# Reading a minibinder's interface with a NodB homology domain, mutation by mutation

The target is a NodB homology domain-containing protein from the Terrabacteria group: MSNGSLVHRVPTREKVVAFTFDDGPHPVFTRQVLDIFRKVNGKATFFMIGQEVDAFEELAKEVHAAGHEIGNHTYSHPDLTLLTQGEARGEIKQASERIRRVTGRHPSSFRPPYFAVNEDVFSLAAEFGYDVIGCVNGEAKDWEQPQPGVEYILEQTRATVDNGSIFLFHDGYGDRTQTVEAVRVLVAELADQGYRFVTIRELMELAGNSLLN

The starting design is a 67-residue minibinder: QKKQTKAEAEAEYIRKLEALRKRQQKRKKRLEDNPGDKKVKKEVAAEAKADEKERAALNDEYREKLQ

The predicted pose of the binder on its target:
């Protein structure tokens, strides 16, 4: 799927969506997100910053132990397009190493900070064997300051719900109170509609199986 | 002197991280407003590196308060 472009959605007939959370682990908000998905027996993907994994390694282990995927969000969250290739490689590699220490395996998914990509960034992602993950709900803008409000985040995300949709949210690096409340509402709504919540890895596997069948 | 509660430490940590997030957003806008400007790119990278150090220190401080 990742052939020099971001994966925003994976077409499927399965009623599944992938919730993703950037910038964690965060000692407050990440646990709140874990509680939300535990209640519906769902899984999500956390694109963690390596520096935050260093600071809160036990929490990263809790995320993994709960069955969620941990993806690579670089070591320090720089705009990779502003770095030399060697510096960008170091950022990705260091984060990979921290995640491997937590999970015991190499991560399979990568999200570039700010969605900033160029040919070199895609080449590095391929070097590490990563799918480069985008989203469909970019207009929700839960990262903005001032934050746009719970209802706005919900409306912009609801408009993008479809089988195989990938949703971007943030659980770290700031006040994520609005994000967590929006996610709580949306997860409950989608579960009532019969959606299952899967990791990016699971979602990508569905695309591969569909192609083979 | 009063001891800081866990809730007060948490609120302070969130507030300080939010200040760093606001600086990050201002840097992103400066890059967008000055495309291709090598001086701006260098300044943004240096400022981001300083904020990385500050974030690490905030994380350490907060972890220490939780102990």
């Amino acid at each position: 799927m990742s052939n020099g472009s971001l994966v925003h959605r994976v077409p499927t007939r399965e009623k599944v969506v992938a919730f993703t959370f950037d910038d964690g682990p965060h000692p407050v908000f990440t646990r709140q997100v874990l509680d939300i998905f535990r209640k519906v027996n769902g899984k999500a993907t956390f694109f963690m910053i390596g520096q935050e994994v260093d600071a809160f390694e036990e929490l990263a282990k809790e995320v993994h132990a709960a069955g969620h995927e941990i993806g690579n969000h670089t070591y320090s969250h720089p705009d990779l397009t502003l770095l030399t290739q060697g510096e960008a490689r170091g950022e990705i590699k260091q984060a990979s190493e921290r995640i491997r220490r937590v999970t015991g395996r190499h991560p399979s998914s990568f999200r570039p900070p700010y969605f900033a990509v160029n040919e070199d960034v895609f080449s590095l992602a391929a070097e590490f064997g990563y799918d480069v993950i985008g989203c469909v709900n970019g207009e929700a803008k839960d990262w903005e300051q001032p934050q746009p409000g719970v209802e706005y985040i919900l409306e912009q995300t609801r408009a993008t719900v479809d089988n195989g949709s990938i949703f971007l949210f943030h659980d770290g690096y700031g006040d994520r109170t609005q994000t967590v409340e929006a996610v709580r509402v949306l997860v409950a709504e989608l579960a009532d509609q019969g959606y299952r919540f899967v990791t990016i890895r699971e979602l990508m596997e569905l695309a591969g199986n569909s192609l083979l069948n | 002197q009063k001891k800081q509660t866990k809730a007060e430490a948490e609120a302070e940590y969130i507030r300080k991280l939010e200040a760093l997030r606001k600086r990050q957003q201002k840097r992103k806008k400066r890059l967008e407003d000055n495309p291709g400007d090598k001086k701006v790119k260098k300044e943004v990278a240096a400022e981001a590196k300083a904020d990385e150090k500050e974030r690490a220190a905030l994380n350490d401080e907060y972890r220490e308060k939780l102990q």

The site is mostly loops, with a few helical residues. Binder helix 1 runs from the target's His26, Pro27, Val28 and Phe29, past Tyr173 and the Trp143 to Gln145 loop, to Tyr114. Helix 2 meets the target's Leu82, Ser76, Gln51, Glu52, Ala55 and Phe56.

Every structure and binding effect here is computed rather than measured. Each mutant is built on the best design so far, the incumbent.

## 1. L20Q and E52Q

Together, L20Q and E52Q reduce predicted target engagement relative to the incumbent. Binder Leu20 originally rests against target Tyr173, while binder Glu52 touches target Ser76 and hydrogen-bonds through its backbone to Gln51. The mutant cannot be placed reliably on the target, so neither mutation can be singled out. Both are dropped.

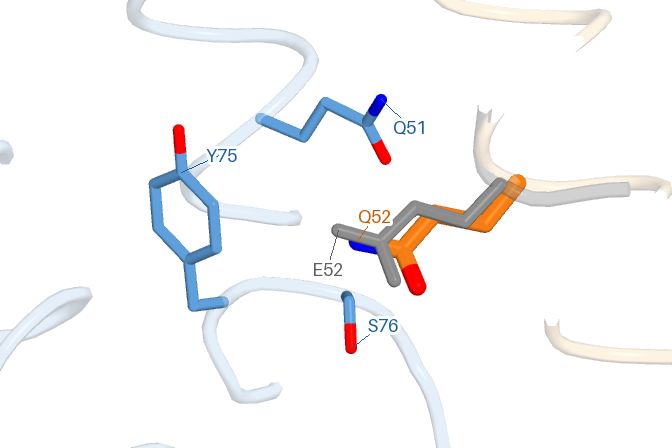
E52Q beside target Gln51, Tyr75 and Ser76, with the old side chain gray, the new one orange and target residues blue. Dashes in these pictures mark polar contacts in a single prediction; the text follows the consensus of the predictions, so the two can differ.

## 2. R55K

Judged against the incumbent, R55K confers diminished predicted binding. Binder Arg55 forms a salt bridge with target Glu52, hydrogen-bonds to Gln51 and the Ser76 backbone, and lies against Tyr173. The lysine mutant has no dependable binding mode and is discarded. Lysine keeps the charge, which suggests that arginine's reach and flat, donor-rich guanidinium group also matter.

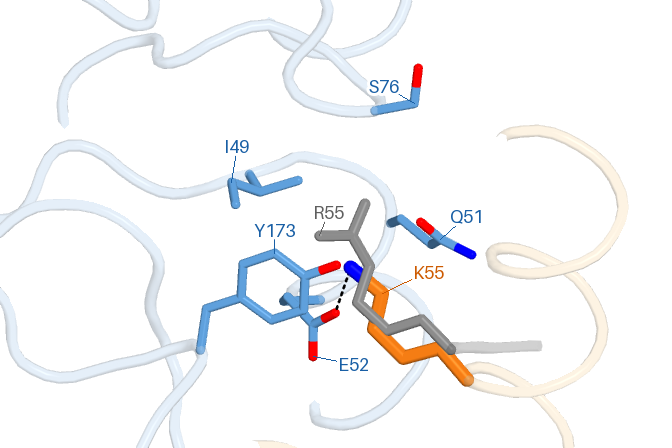
R55K among target Gln51, Glu52, Ser76 and Tyr173.

## 3. R55N

With R55N, the binder is predicted to be far looser than the incumbent. No convincing complex emerges, and Arg55 stays. Asparagine can form hydrogen bonds, but it is neutral and probably too short to span target Gln51, Glu52 and Ser76 as arginine does.

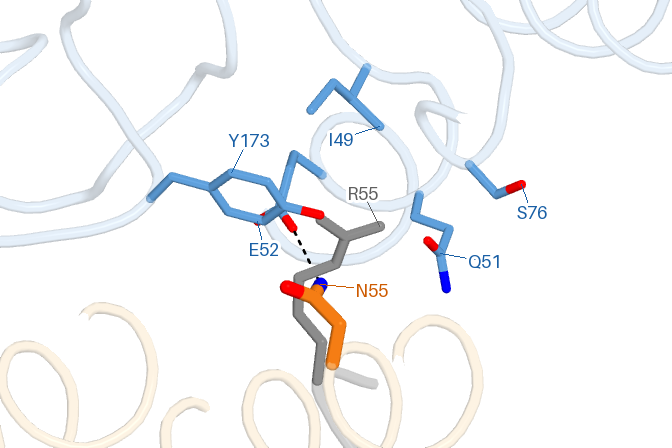
R55N with target Ile49, Gln51, Glu52, Ser76 and Tyr173.

## 4. E10R and R55K

In terms of predicted binding, E10R with R55K is a large step backward. Binder Glu10 sits against target Val28 in the incumbent, but the mutant's placement is too uncertain to show new contacts. The loss exceeds that of R55K alone, so E10R may add a penalty of its own. The starting design remains the incumbent.

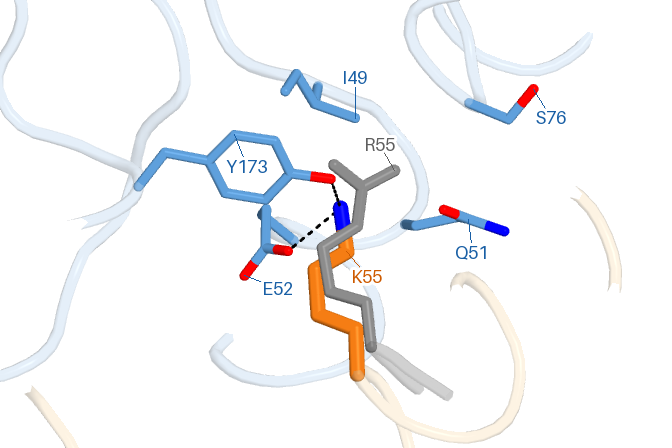
The R55K mutation of this pair, near target Gln51, Glu52, Ser76 and Tyr173.

## 5. Q24E

Q24E improves predicted target engagement and is carried forward. Binder Gln24 hydrogen-bonds to target His77 and Tyr114 and nestles against Tyr114 and Tyr173. Glutamate keeps all of this and adds a hydrogen bond to Tyr173. With nearly the same shape but a charged acceptor group, it plausibly suits the tyrosine hydroxyls better. The gain comes even though binder Gln25 and Arg63 give up some contact.

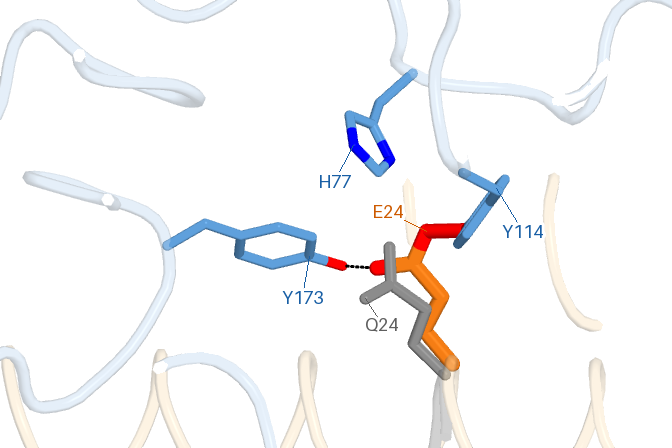
Q24E with target His77, Tyr114 and Tyr173.

## 6. E18W

Against the incumbent, E18W is predicted to diminish binding greatly. Binder Glu18 hydrogen-bonds to target Gln145 and the Asp175 backbone, whereas tryptophan only leans on Gln145 and Gly174. Binder Glu24 also loses its packing against target Tyr173. Added bulk seems a poor substitute for polar bonds to these loops, and Glu18 stays.

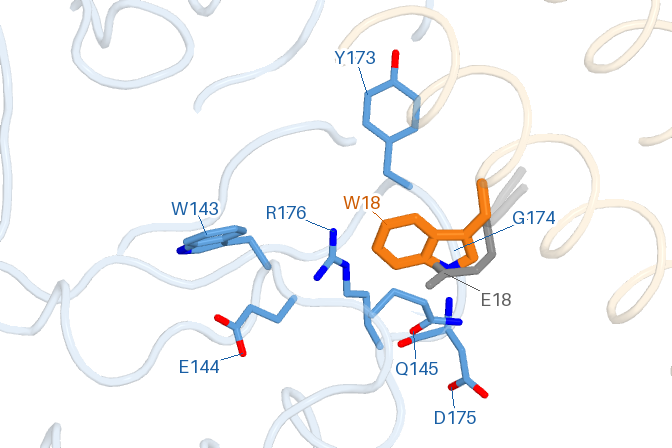
E18W near target Gln145, Gly174 and Asp175.

## 7. K28R

K28R makes the binder tighter in prediction, and this mutant becomes the incumbent. Binder Lys28 lies against target Tyr114. Arginine preserves that contact and adds a salt bridge to target Asp79, probably thanks to its longer reach. Binder Gln25 and Arg63 also gain packing, although the hydrogen bond from Glu24 to target Tyr173 disappears.

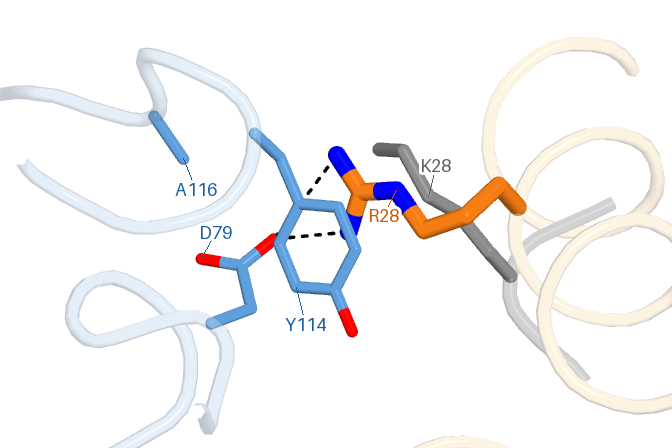
K28R beside target Asp79, Tyr114 and Ala116.

## 8. R55D

For predicted binding, R55D is a major retreat from the incumbent and is rejected. No trustworthy bound arrangement is found. Aspartate would put a short, negative side chain where binder Arg55 pairs with target Glu52, likely turning attraction into repulsion and abandoning the neighbouring hydrogen bonds.

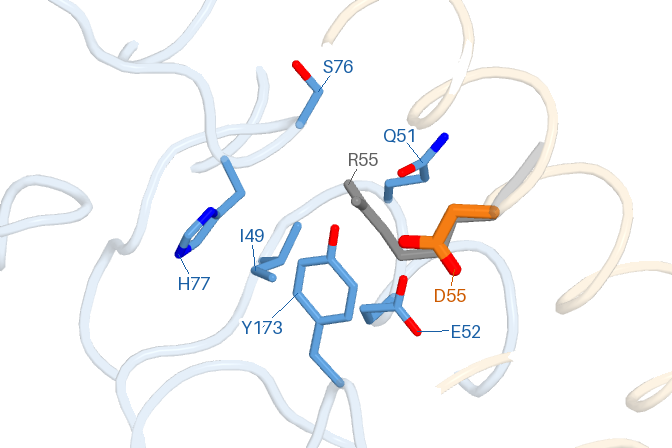
R55D laid onto the earlier design's pose, with target Gln51, Glu52, Ser76 and Tyr173.

## 9. Q25S

Q25S leaves predicted target engagement comparable to the incumbent's. Binder Gln25 hydrogen-bonds to the backbone of target Trp143 and Gln145 and contacts Glu144, while serine only grazes Gln145. Binder Arg21 meanwhile trades a salt bridge with target Asp23 for a bond to the Trp143 backbone, which may compensate. Gln25 is retained, though its contacts look dispensable.

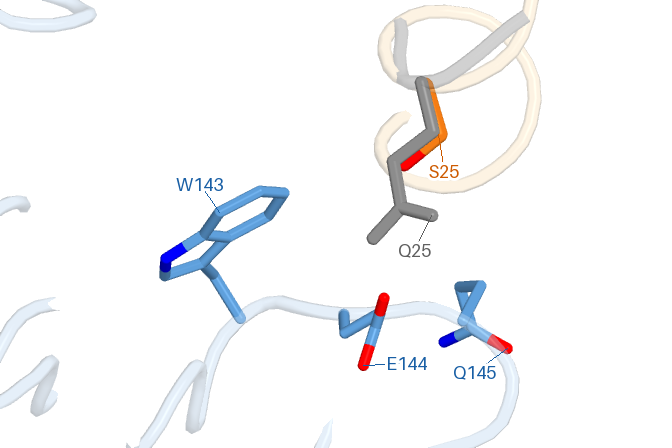
Q25S alongside target Trp143, Glu144 and Gln145.

## 10. Y62E and R63K

Judged against the incumbent, Y62E and R63K together confer weaker predicted binding. Binder Tyr62 covers target Pro27 and Phe56, and binder Arg63 touches target Ala55 and hydrogen-bonds to its backbone. Both replacements merely brush the target. Uncovering this nonpolar patch is a plausible cause, but the two effects cannot be separated. Neither mutation is kept.

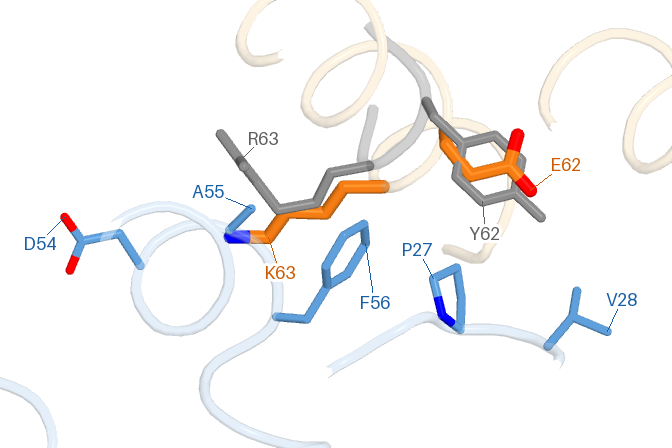
Y62E and R63K near target Pro27, Asp54, Ala55 and Phe56.

## 11. E18L and R21Y

With E18L and R21Y, the binder is expected to be looser than the incumbent. Binder Leu18 still touches target Gln145 and Asp175, but without glutamate's hydrogen bonds. Binder Tyr21 bonds to the target's Trp143 backbone and packs widely, yet forfeits arginine's salt bridge to Asp23. The lost polar pairings may outweigh any relief from removing a positive charge near target Arg176. The pair is dropped.

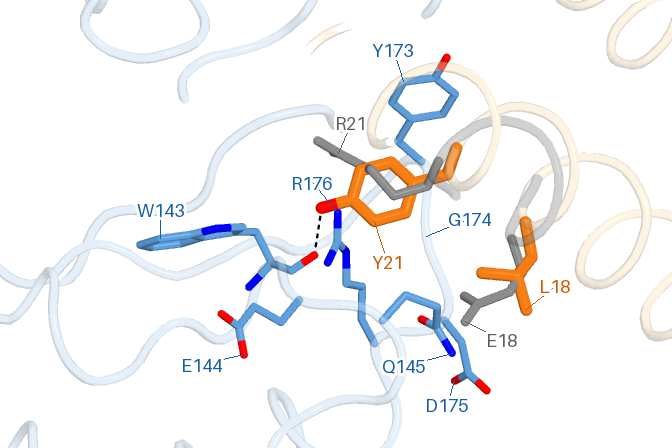
E18L and R21Y among target Trp143, Gln145, Tyr173, Asp175 and Arg176.

## 12. Q25E and R28D

In terms of predicted binding, Q25E with R28D is a large step backward, so the incumbent stands. The mutant has no reliable placement. Binder Asp28 would face target Asp79, formerly arginine's salt-bridge partner, and binder Glu25 would sit by target Glu144. Repulsion at either spot could explain the loss.

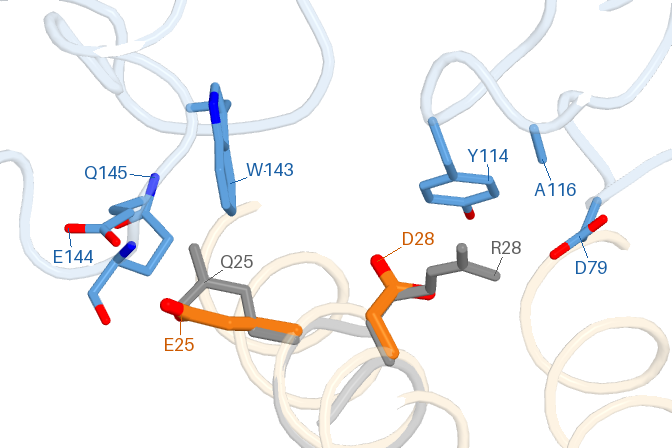
Q25E and R28D laid onto the earlier design's pose, with target Asp79, Tyr114, Glu144 and Gln145.

## 13. A56V

The predicted effect of A56V is improved target engagement, and it joins the incumbent. Binder Ala56 scarcely reaches target Gln51, whereas valine settles against it. No other contact changes, so the extra methyl groups probably help by filling a small gap next to binder Arg55.

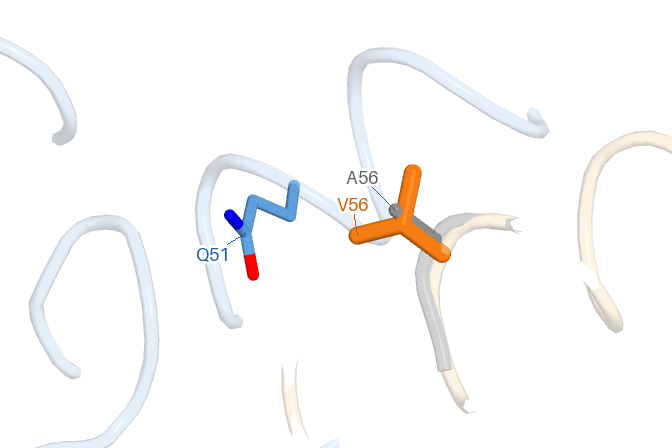
A56V next to target Gln51.

## 14. R28Y and E52L

Compared with the incumbent, R28Y and E52L confer sharply diminished predicted binding and are discarded. Both new side chains keep some packing, but binder position 28 loses its salt bridge to target Asp79, and binder positions 52 and 55 lose hydrogen bonds to target Gln51. New bonds from binder Glu24 and Arg55 to target Tyr173 do not rescue the mutant. The missing salt bridge is a reasonable suspect, though this pair does not isolate it.

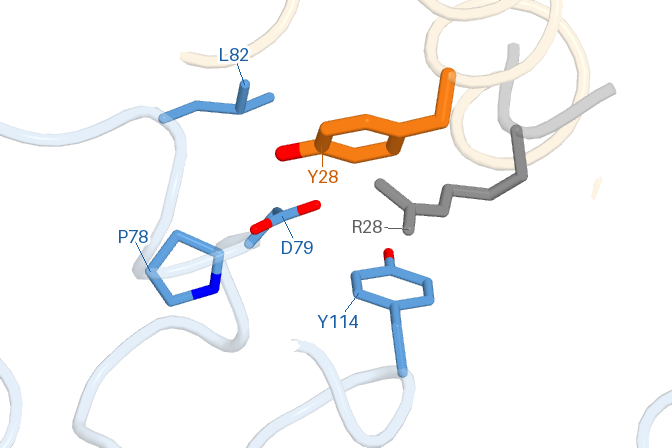
R28Y with target Pro78, Asp79, Leu82 and Tyr114.

## 15. L17E

L17E gives a binder modelled as looser than the incumbent, so Leu17 stays. Glutamate keeps leucine's contact with target Tyr173 and adds a hydrogen bond to His26, but brings its charge close to target Glu52. Binder Glu18 loses its bond to target Gln145, and binder Glu24 loses its tyrosine packing. Repulsion and these disturbances likely cost more than the new bond returns.

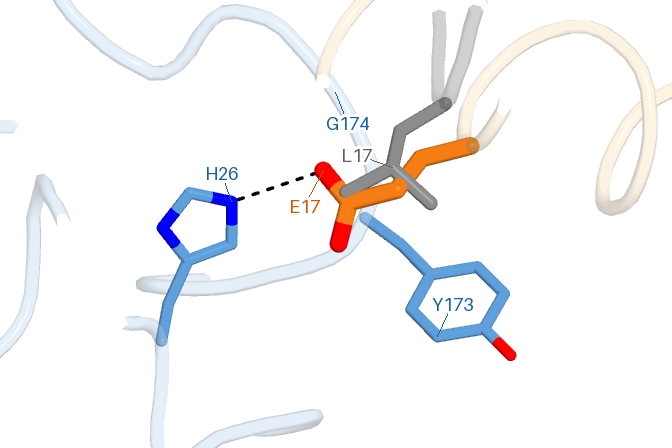
L17E near target His26, Tyr173 and Gly174.

## 16. E10D and E52A

In terms of predicted binding, E10D with E52A is an improvement over the incumbent, and both are kept. Binder Asp10 touches target Val28 as glutamate did. Binder Ala52 gives up a hydrogen bond to target Gln51 and only skims Gln51 and Ser76, while binder Val44 gains contact with target Leu82. These contacts do not clearly explain the gain. Removing a negative charge near an acidic surface may help, but neither mutation can be credited alone.

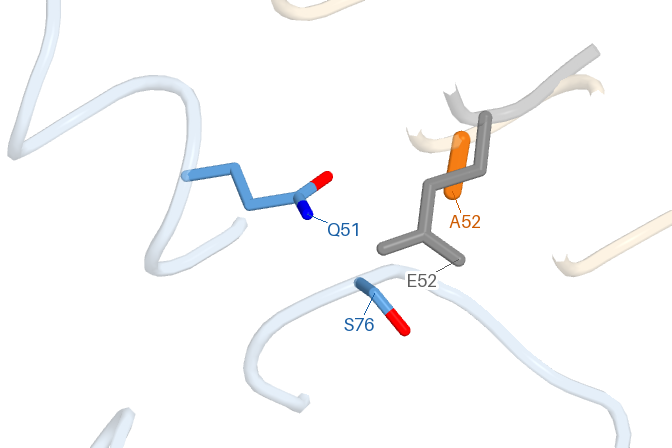
E52A beside target Gln51 and Ser76.

## The resulting design and what this target wants

The best design overall carries E10D, Q24E, K28R, E52A and A56V: QKKQTKAEADAEYIRKLEALRKREQKRRKRLEDNPGDKKVKKEVAAEAKADAKERVALNDEYREKLQ

It is predicted to bind far better than the starting design, and its interface is modelled with confidence.

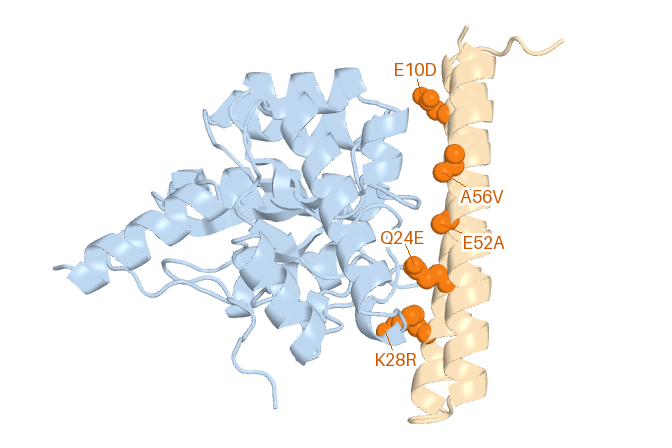
The whole final complex, with the target pale blue, the binder pale orange and the side chains that differ from the start as orange spheres.

The predictions favor arginines that reach the target's acidic residues. Binder Arg55 pairs with target Glu52, and every replacement tried, even lysine, fares worse. Arginine also beats lysine at binder position 28, facing target Asp79. Binder Arg21 pairs with target Asp23, though its contribution is never isolated.

They also favor glutamate at binder position 24, by target Tyr114 and Tyr173, and at position 18, by target Gln145 and the Asp175 backbone. For packing, the preferred binder residues are Leu17 against target Tyr173 and Val56 against target Gln51. Paired mutations give more tentative support to keeping binder Leu20, Tyr62 and Arg63, and to combining Asp10 with Ala52. Position 25 tolerates serine.

The predictions argue against placing acidic side chains next to target Glu52 and, less certainly, Asp79 or Glu144. They also discourage trading the polar anchors at binder position 18, and probably 28, for aromatic or greasy side chains that offer only packing.